# A minibinder against phage baseplate assembly protein V

This site on phage baseplate assembly protein V, from Bacteroidia, combines a strand edge that offers backbone hydrogen bonds with a helix bearing hydrophobic side chains. A binder must pair with one and cover the other while accommodating the charged residues around both.

Target sequence: MSKELEEIRRKFQGVFGNDGDAVFQAVVTEVNEDEFTCTVRRDEQVDFFDVRLRGLVNADLQGFAFIPRLQSVVLVCRIGKSNELFVCCFTEIDKVIFTDNDLKLVVDLDNIDIKKGDKIAVHVDKEKLEVTNDKVNVLHEGSALTVTAGSTTVKTSTGGVTITRGGSGLKKTLDDMLTAIQALTVPTPHGISGTPVNAAKFAAIQSDLPNYLEG

Starting binder, 71 residues: GRQRMRLTIGNIILDVDRYDDDDDDDDGDRYVYDLNVIVAGEPYSYRIVSSDDIAAMDRFLDLFEDEIDAR

Folding the sequences together gives this model.
């Protein structure tokens, strides 16, 4: 019993007091992302709870915060001679968060998200890149780049270009115009003309539109 | 503020919970230490008020050693 008590005293004095380590290595065993704290284990015998993932607390997040991976190694710093601890160096990180007023950046293993104010956002994941404000959206997904504003769409894909707004579109307008030209007649002193003798040329142009216009 | 740690040494598990002393409006260095120790499954609890971490631990160890020796 007294040998164990002396070991407790020795361990406590080695961690705290005048001779306590200012910086030590530990393994992350728990993470509380909401509080920006973690639990670390030192030397397989000492657990420290509520270790800060930021140097300062008691305010909204400002600046960078890093979320360490469970079982990763960190360096832990002690504030003065207190048991107030924070992580000063990370090895493996699951998430990075930056906040400065209305600017927020979040990067994790799957996503990159940036927000400025409540209207402008950038999102990247494995499937898409999307940039938006409250009026215009730019989306790269799959084989297409799409810009939308309300019902107005400009899209470039491997099958061609789309330019539409509501029920109107460039392909439909060109199709209708070429059809109208193929059926064009005019009044003459000798009666109504026939349709254009070169109507087949306009039909050929019309049949080519789907090669580069999807809508 | 509040700080918590755990020491595991052989069959002894010691939890230390240190927090500000509520009765101390103008002394920022004074703390309450709640120390909970388990020895071979037997629980013991102590509360110590101190301004010095090492002094608190020394006081705890003296009290705990006296209690164990009395058994």
């Amino acid at each position: 019993m007294s040998k164990e008590l002396e070991e407790i005293r020795r361990k406590f004095q080695g961690v705290f007091g005048n001779d306590g380590d200012a910086v030590f290595q530990a393994v992350v065993t728990e993470v509380n992302e909401d509080e920006f704290t973690c639990t670390v284990r030192r030397d397989e015998q000492v657990d420290f709870f509520d270790v800060r993932l930021r140097g300062l607390v008691n305010a909204d997040l400002q600046g960078f915060a890093f979320i360490p991976r469970l079982q990763s190694v960190v360096l832990v710093c002690r504030i003065g001679k207190s048991n107030e601890l924070f992580v000063c160096c990370f090895t493996e990180i699951d998430k990075v968060i930056f906040t400065d007023n209305d600017l927020k950046l979040v990067v994790d293993l799957d996503n990159i998200d940036i927000k400025k104010g409540d209207k402008i956002a950038v999102h990247v994941d494995k499937e898409k890149l999307e940039v938006t404000n409250d009026k215009v959206n730019v989306l790269h997904e799959g084989s297409a780049l799409t810009v939308t504003a309300g019902s107005t769409t400009v899209k470039t894909s491997t099958g061609g270009v789309t330019i539409t707004r509501g029920g109107s579109g460039l392909k439909k307008t060109l199709d209708d115009m070429l059809t109208a030209i193929q059926a064009l007649t005019v009044p003459t002193p000798h009666g109504i003309s026939g349709t254009p003798v070169n109507a087949a040329k306009f039909a050929a142009i019309q049949s080519d539109l789907p090669n580069y216009l999807e809508g | 503020g509040r700080q918590r740690m755990r020491l595991t040494i052989g069959n002894i598990i010691l939890d230390v919970d240190r927090y500000d002393d509520d009765d101390d409006d103008d002394d920022g260095d004074r703390y309450v230490y709640d120390l909970n120790v388990i020895v071979a499954g037997e629980p013991y609890s102590y509360r110590i008020v101190s301004s010095d971490d090492i002094a608190a631990m020394d006081r705890f160890l003296d009290l705990f050693e006296d209690e164990i020796d009395a058994r």

All structures and binding effects here are computed rather than measured, and may be mistaken.

At the start, R4, R6 and T8 in the binder's first strand pair with the backbone of target F49, D47 and Q45. Binder M5, L7 and I9 supply nonpolar packing, while the binder's helix lies against target L5, I8, R9 and F12.

## The paired strand and its neighbors

The first variant, R to T at position 6 with V to L at position 39, is a poorer predicted binder than the start. Binder T6 keeps the backbone bond to target D47 and the contact with F49, and L39, in the third strand, sits more firmly against target M1. The salt bridge from binder R4 to target D50 disappears, which may contribute.

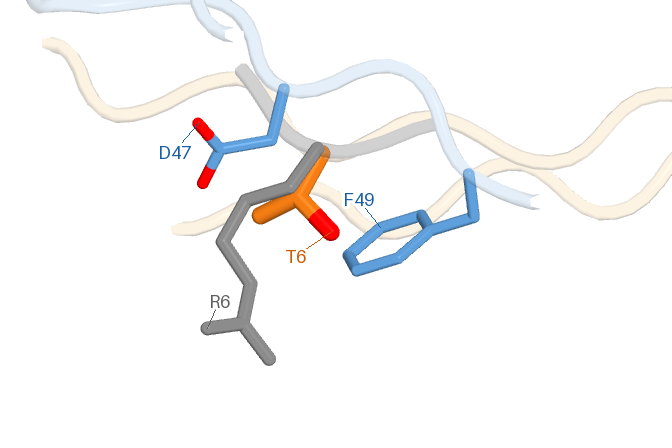
R to T at position 6 is shown with target D47 and F49, with the old side chain gray, the new one orange and target residues blue. Throughout, dashed lines are the polar contacts of just the one model drawn; the text follows the consensus of the predictions, so the two can differ.

Replacing R with W at position 4 and L with N at position 7 has a negative predicted effect. Binder W4 reaches target F12, F16 and N83 but gives up the D50 salt bridge. Binder N7 keeps target V46 and trades K11 for I8, putting a polar amide in nonpolar surroundings. Either change could be costly.

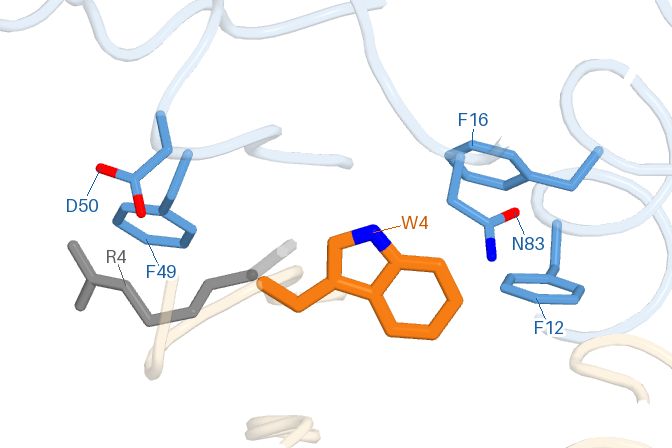
R to W at position 4 is shown with target F12, F16, F49, D50 and N83.

R to T at position 4 with V to I at position 37 is favored by the calculation and becomes the running best. Binder T4 holds its backbone bond to target F49 without bridging to D50, so that salt bridge appears dispensable. In the binder's third strand, I37 now grazes target I8, while binder M5 gains target V46 and binder L7 gains target F12. Tighter packing may explain the result, though neither replacement is isolated.

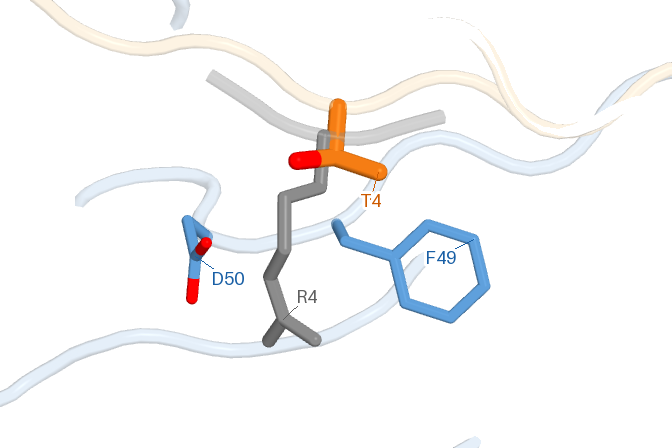
R to T at position 4 appears beside target F49 and D50.

M to G at position 5 with L to F at position 7 gives a far poorer predicted binder. Binder M5 fits among target F12, V15, F16, V46 and F48, whereas glycine only skims D47 and F49. Binder F7 adds target I8, but this probably cannot compensate for emptying the hydrophobic pocket and making the strand more flexible.

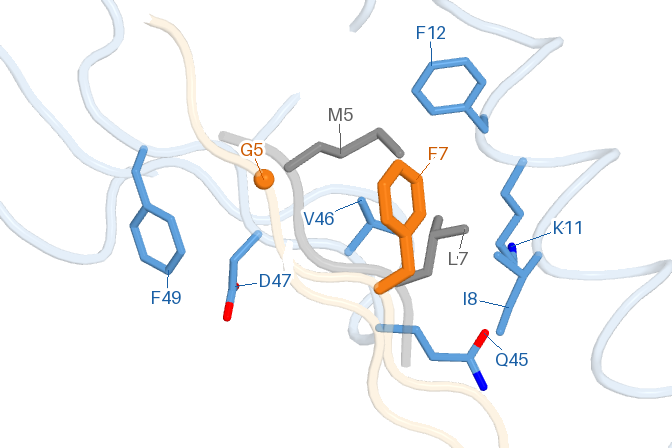
M to G at position 5 and L to F at position 7 are shown with target I8, K11, F12, V46, D47 and F49.

The calculation disfavors I to V at position 9 with E to R at position 65. Binder V9 retains target E7 and I8 and adds E4. On the binder's helix, R65 has only glancing contact with target L5, where glutamate packed, and binder I68 leaves target M1. Looser helix packing may be the cost.

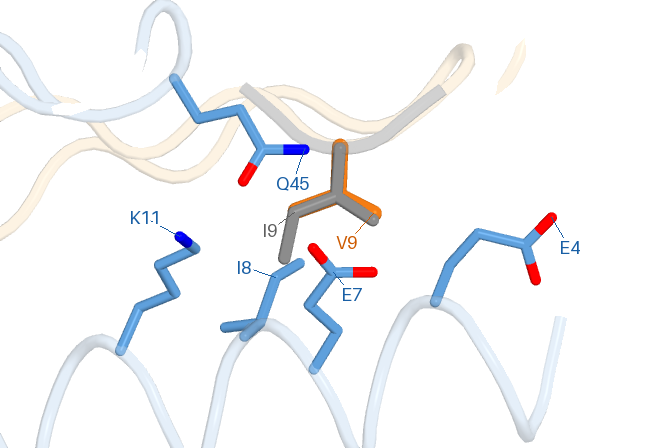
I to V at position 9 is drawn with target E4, E7 and I8.

For T to R at position 4 with M to F at position 57, the predicted effect is negative. Binder R4 regains the salt bridge to target D50, and F57, on the binder's helix, extends from target F12 to I8 and R9. However, binder M5 loses target V46 and binder L7 loses target F12. The ring may disturb nearby packing.

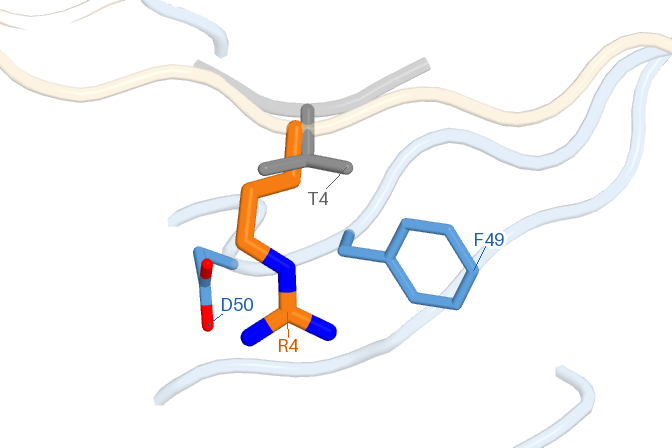
T to R at position 4 is shown with target F49 and D50.

T to R at position 4 with I to L at position 9 is also a poorer predicted binder. The salt bridge returns, and binder L9 touches target E7 and I8 as isoleucine did. Binder I12 loses target I8 and binder L7 shifts away from target F12, so leucine's different branching may fit less well.

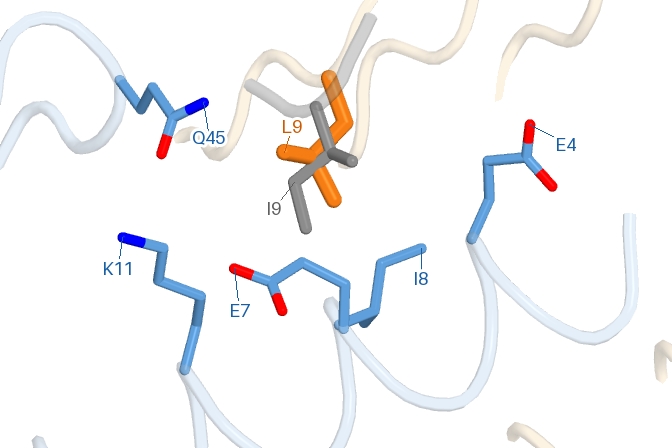
I to L at position 9 appears with target E4, E7 and I8.

## The hydrophobic patch and the binder's helix

T to R at position 4 with D to P at position 53 has a positive predicted effect, and both replacements join I37 in the running best. Binder R4 again bridges to target D50. Binder D53 lay against target F12 and F16, while proline touches only F16. Proline removes a charge from beside these rings and often suits the start of a helix. Since the same arginine accompanies two disfavored variants, proline is the likelier source of the gain. Binder M5 and L7 lose target V46 and F12, respectively, here too, so those losses alone do not decide an outcome.

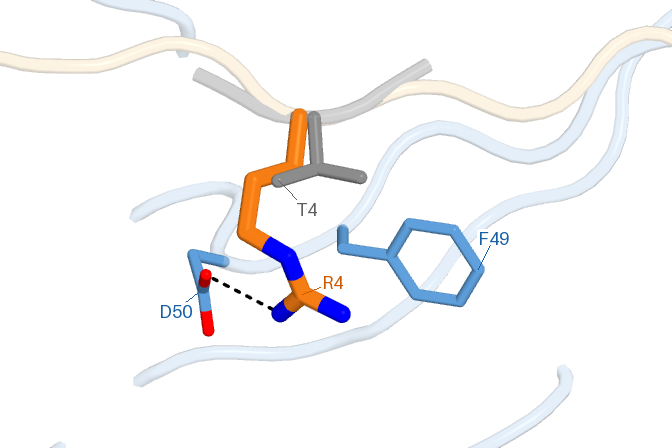
T to R at position 4 is drawn beside target F49 and D50.

R to N at position 2 with P to Q at position 53 is strongly disfavored by the calculation. In the binder's opening loop, N2 drops arginine's faint contacts with target N83 and E84. Binder Q53 keeps target F16, adds F12 and hydrogen bonds to N83, while binder G1 loses its own bond to N83. These exchanges do not readily explain so large a decline.

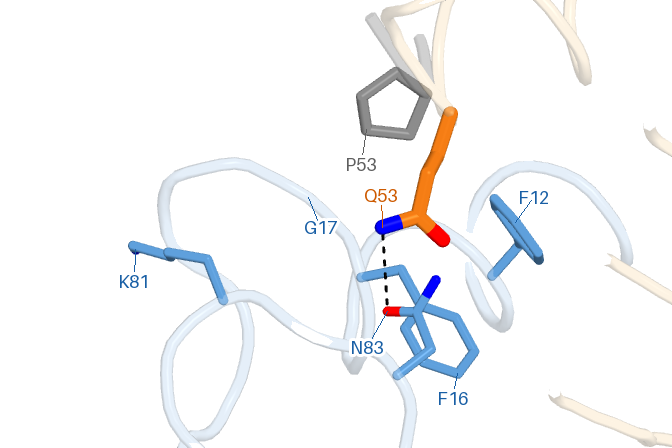
P to Q at position 53 is shown with target F12, F16 and N83.

M to F at position 5 with I to L at position 9 yields a poorer predicted binder. Binder F5 meets target F12, V15, F16 and F48 just as methionine does, and binder L9 loses target E4. A rigid ring may suit the pocket less than a flexible chain, but the leucine could equally be responsible.

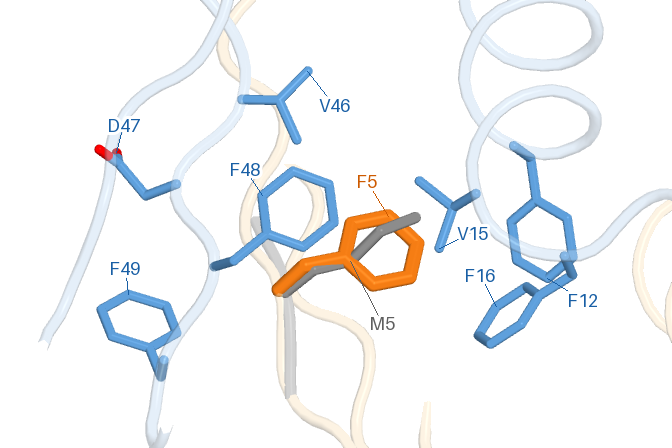
M to F at position 5 appears among target F12, V15, F16 and F48.

The predicted effect of P to F at position 53 with M to W at position 57 is strongly negative. Binder F53 still contacts target F16, and binder W57 keeps target I8 and F12 but loses R9. The binder shifts on the target and G1 loses its bond to target N83, suggesting that the two large rings do not fit the original arrangement.

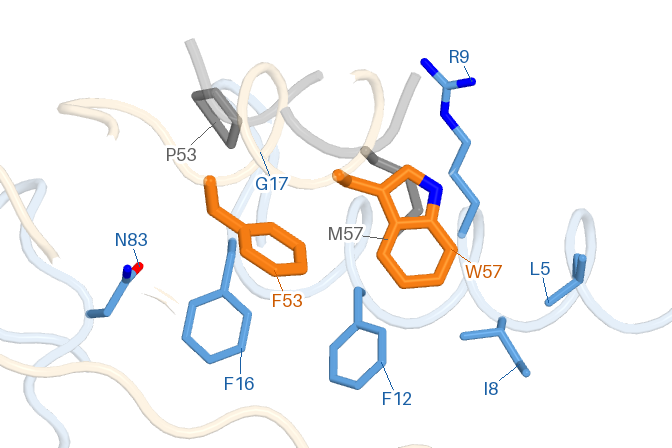
P to F at position 53 and M to W at position 57 are shown with target I8, R9, F12 and F16.

Y to T at position 19 with M to V at position 57 is disfavored by the calculation. Binder T19, in the second strand, gives up a marginal contact with target N83. Binder V57 reaches target F12 but no longer I8 or R9. Valine's short reach and weaker helix preference are plausible causes.

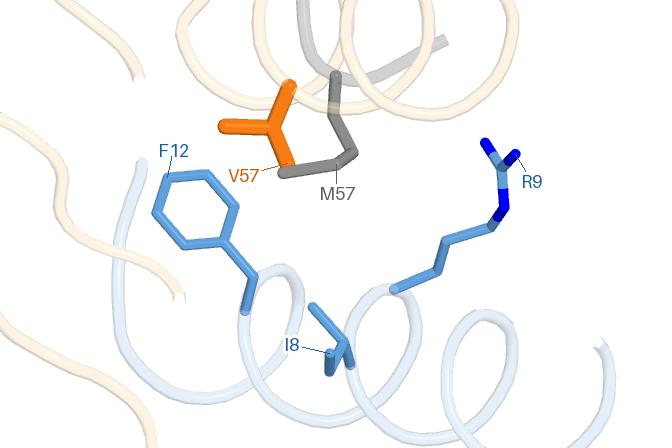
M to V at position 57 is drawn with target I8, R9 and F12.

## Around target F16 and the N83 loop

Q to D at position 3 with Y to F at position 19 makes a poorer predicted binder. Binder D3, in the first strand, turns a hydrogen bond with target R78 into a salt bridge but loses target L85. Binder F19 brushes target N83 as tyrosine did. Placing a carboxylate beside target F16 may cost more than the bridge returns.

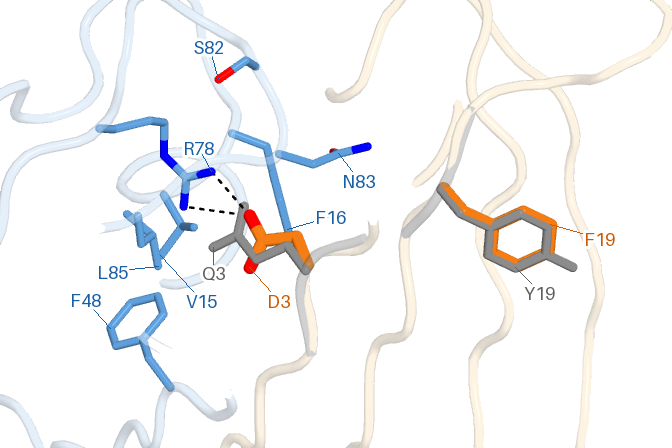
Q to D at position 3 and Y to F at position 19 appear with target F16, R78, N83 and L85.

The calculation strongly disfavors P to F at position 53 with M to D at position 57. Binder F53 spreads beyond target F16 to F12, Q13 and G17. Binder D57 forms a salt bridge with target R9 but abandons the packing on I8 and F12. A charge in this nonpolar spot is probably costly, and losing proline may matter too.

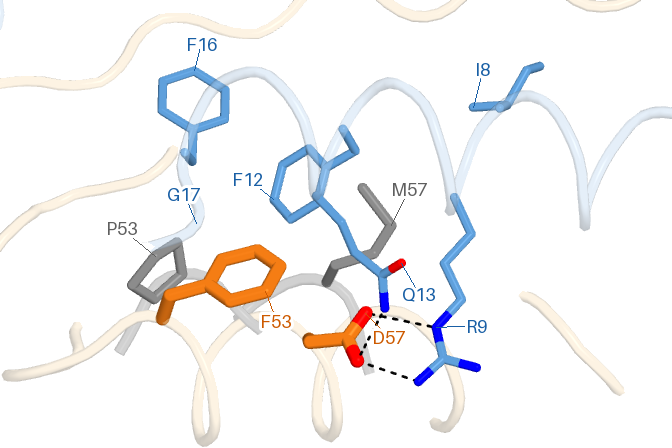
P to F at position 53 and M to D at position 57 are shown with target I8, R9, F12, Q13, F16 and G17.

G to S at position 1 with Q to L at position 3 is a better predicted binder and becomes the running best. Binder S1 preserves the backbone hydrogen bond to target N83. Binder L3 gives up the bond to target R78, keeps F16, N83 and L85, and adds F48. Leucine plausibly completes this hydrophobic cluster, although serine may share the credit.

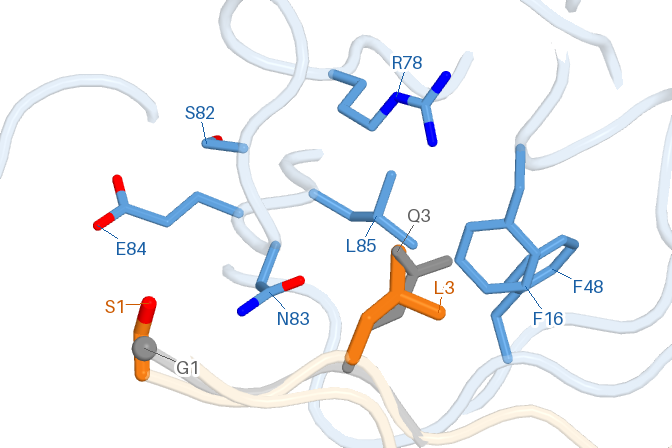
G to S at position 1 and Q to L at position 3 are drawn with target F16, F48, R78, N83 and L85.

## The whole interface

This last variant is the overall best and a far better predicted binder than the start. It carries G to S at position 1, Q to L at position 3, V to I at position 37 and D to P at position 53.

Final sequence: SRLRMRLTIGNIILDVDRYDDDDDDDDGDRYVYDLNIIVAGEPYSYRIVSSDPIAAMDRFLDLFEDEIDAR

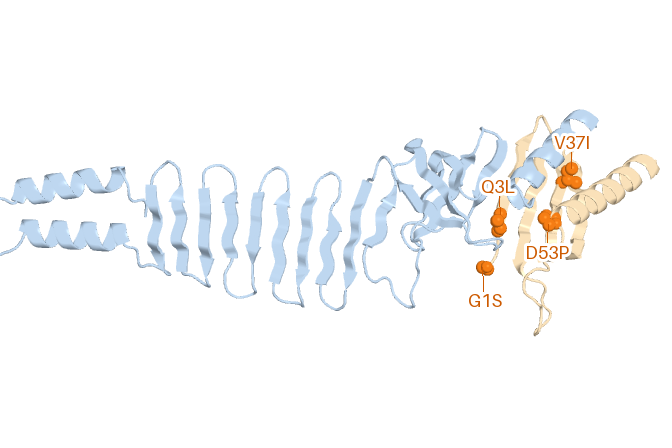
The final complex shows the target in pale blue and the binder in pale orange, with side chains that differ from the start as orange spheres.

The predictions favor a binder whose positions 4, 6 and 8 pair with the backbone of target F49, D47 and Q45. Between and beside them, the preferred side chains are nonpolar and nonaromatic: binder L3, M5, L7 and I9. On the binder's helix, they favor proline at position 53 against target F16 and methionine at position 57 against target F12, with binder L61 and F64 covering target L5.

The disfavored variants suggest avoiding glycine at position 5, aromatic, short or charged side chains at position 57, and acidic residues beside target F16. Because replacements come in pairs, each preference is an inference. Overall, the predictions favor well-fitted hydrophobic packing over added bulk or salt bridges gained at its expense.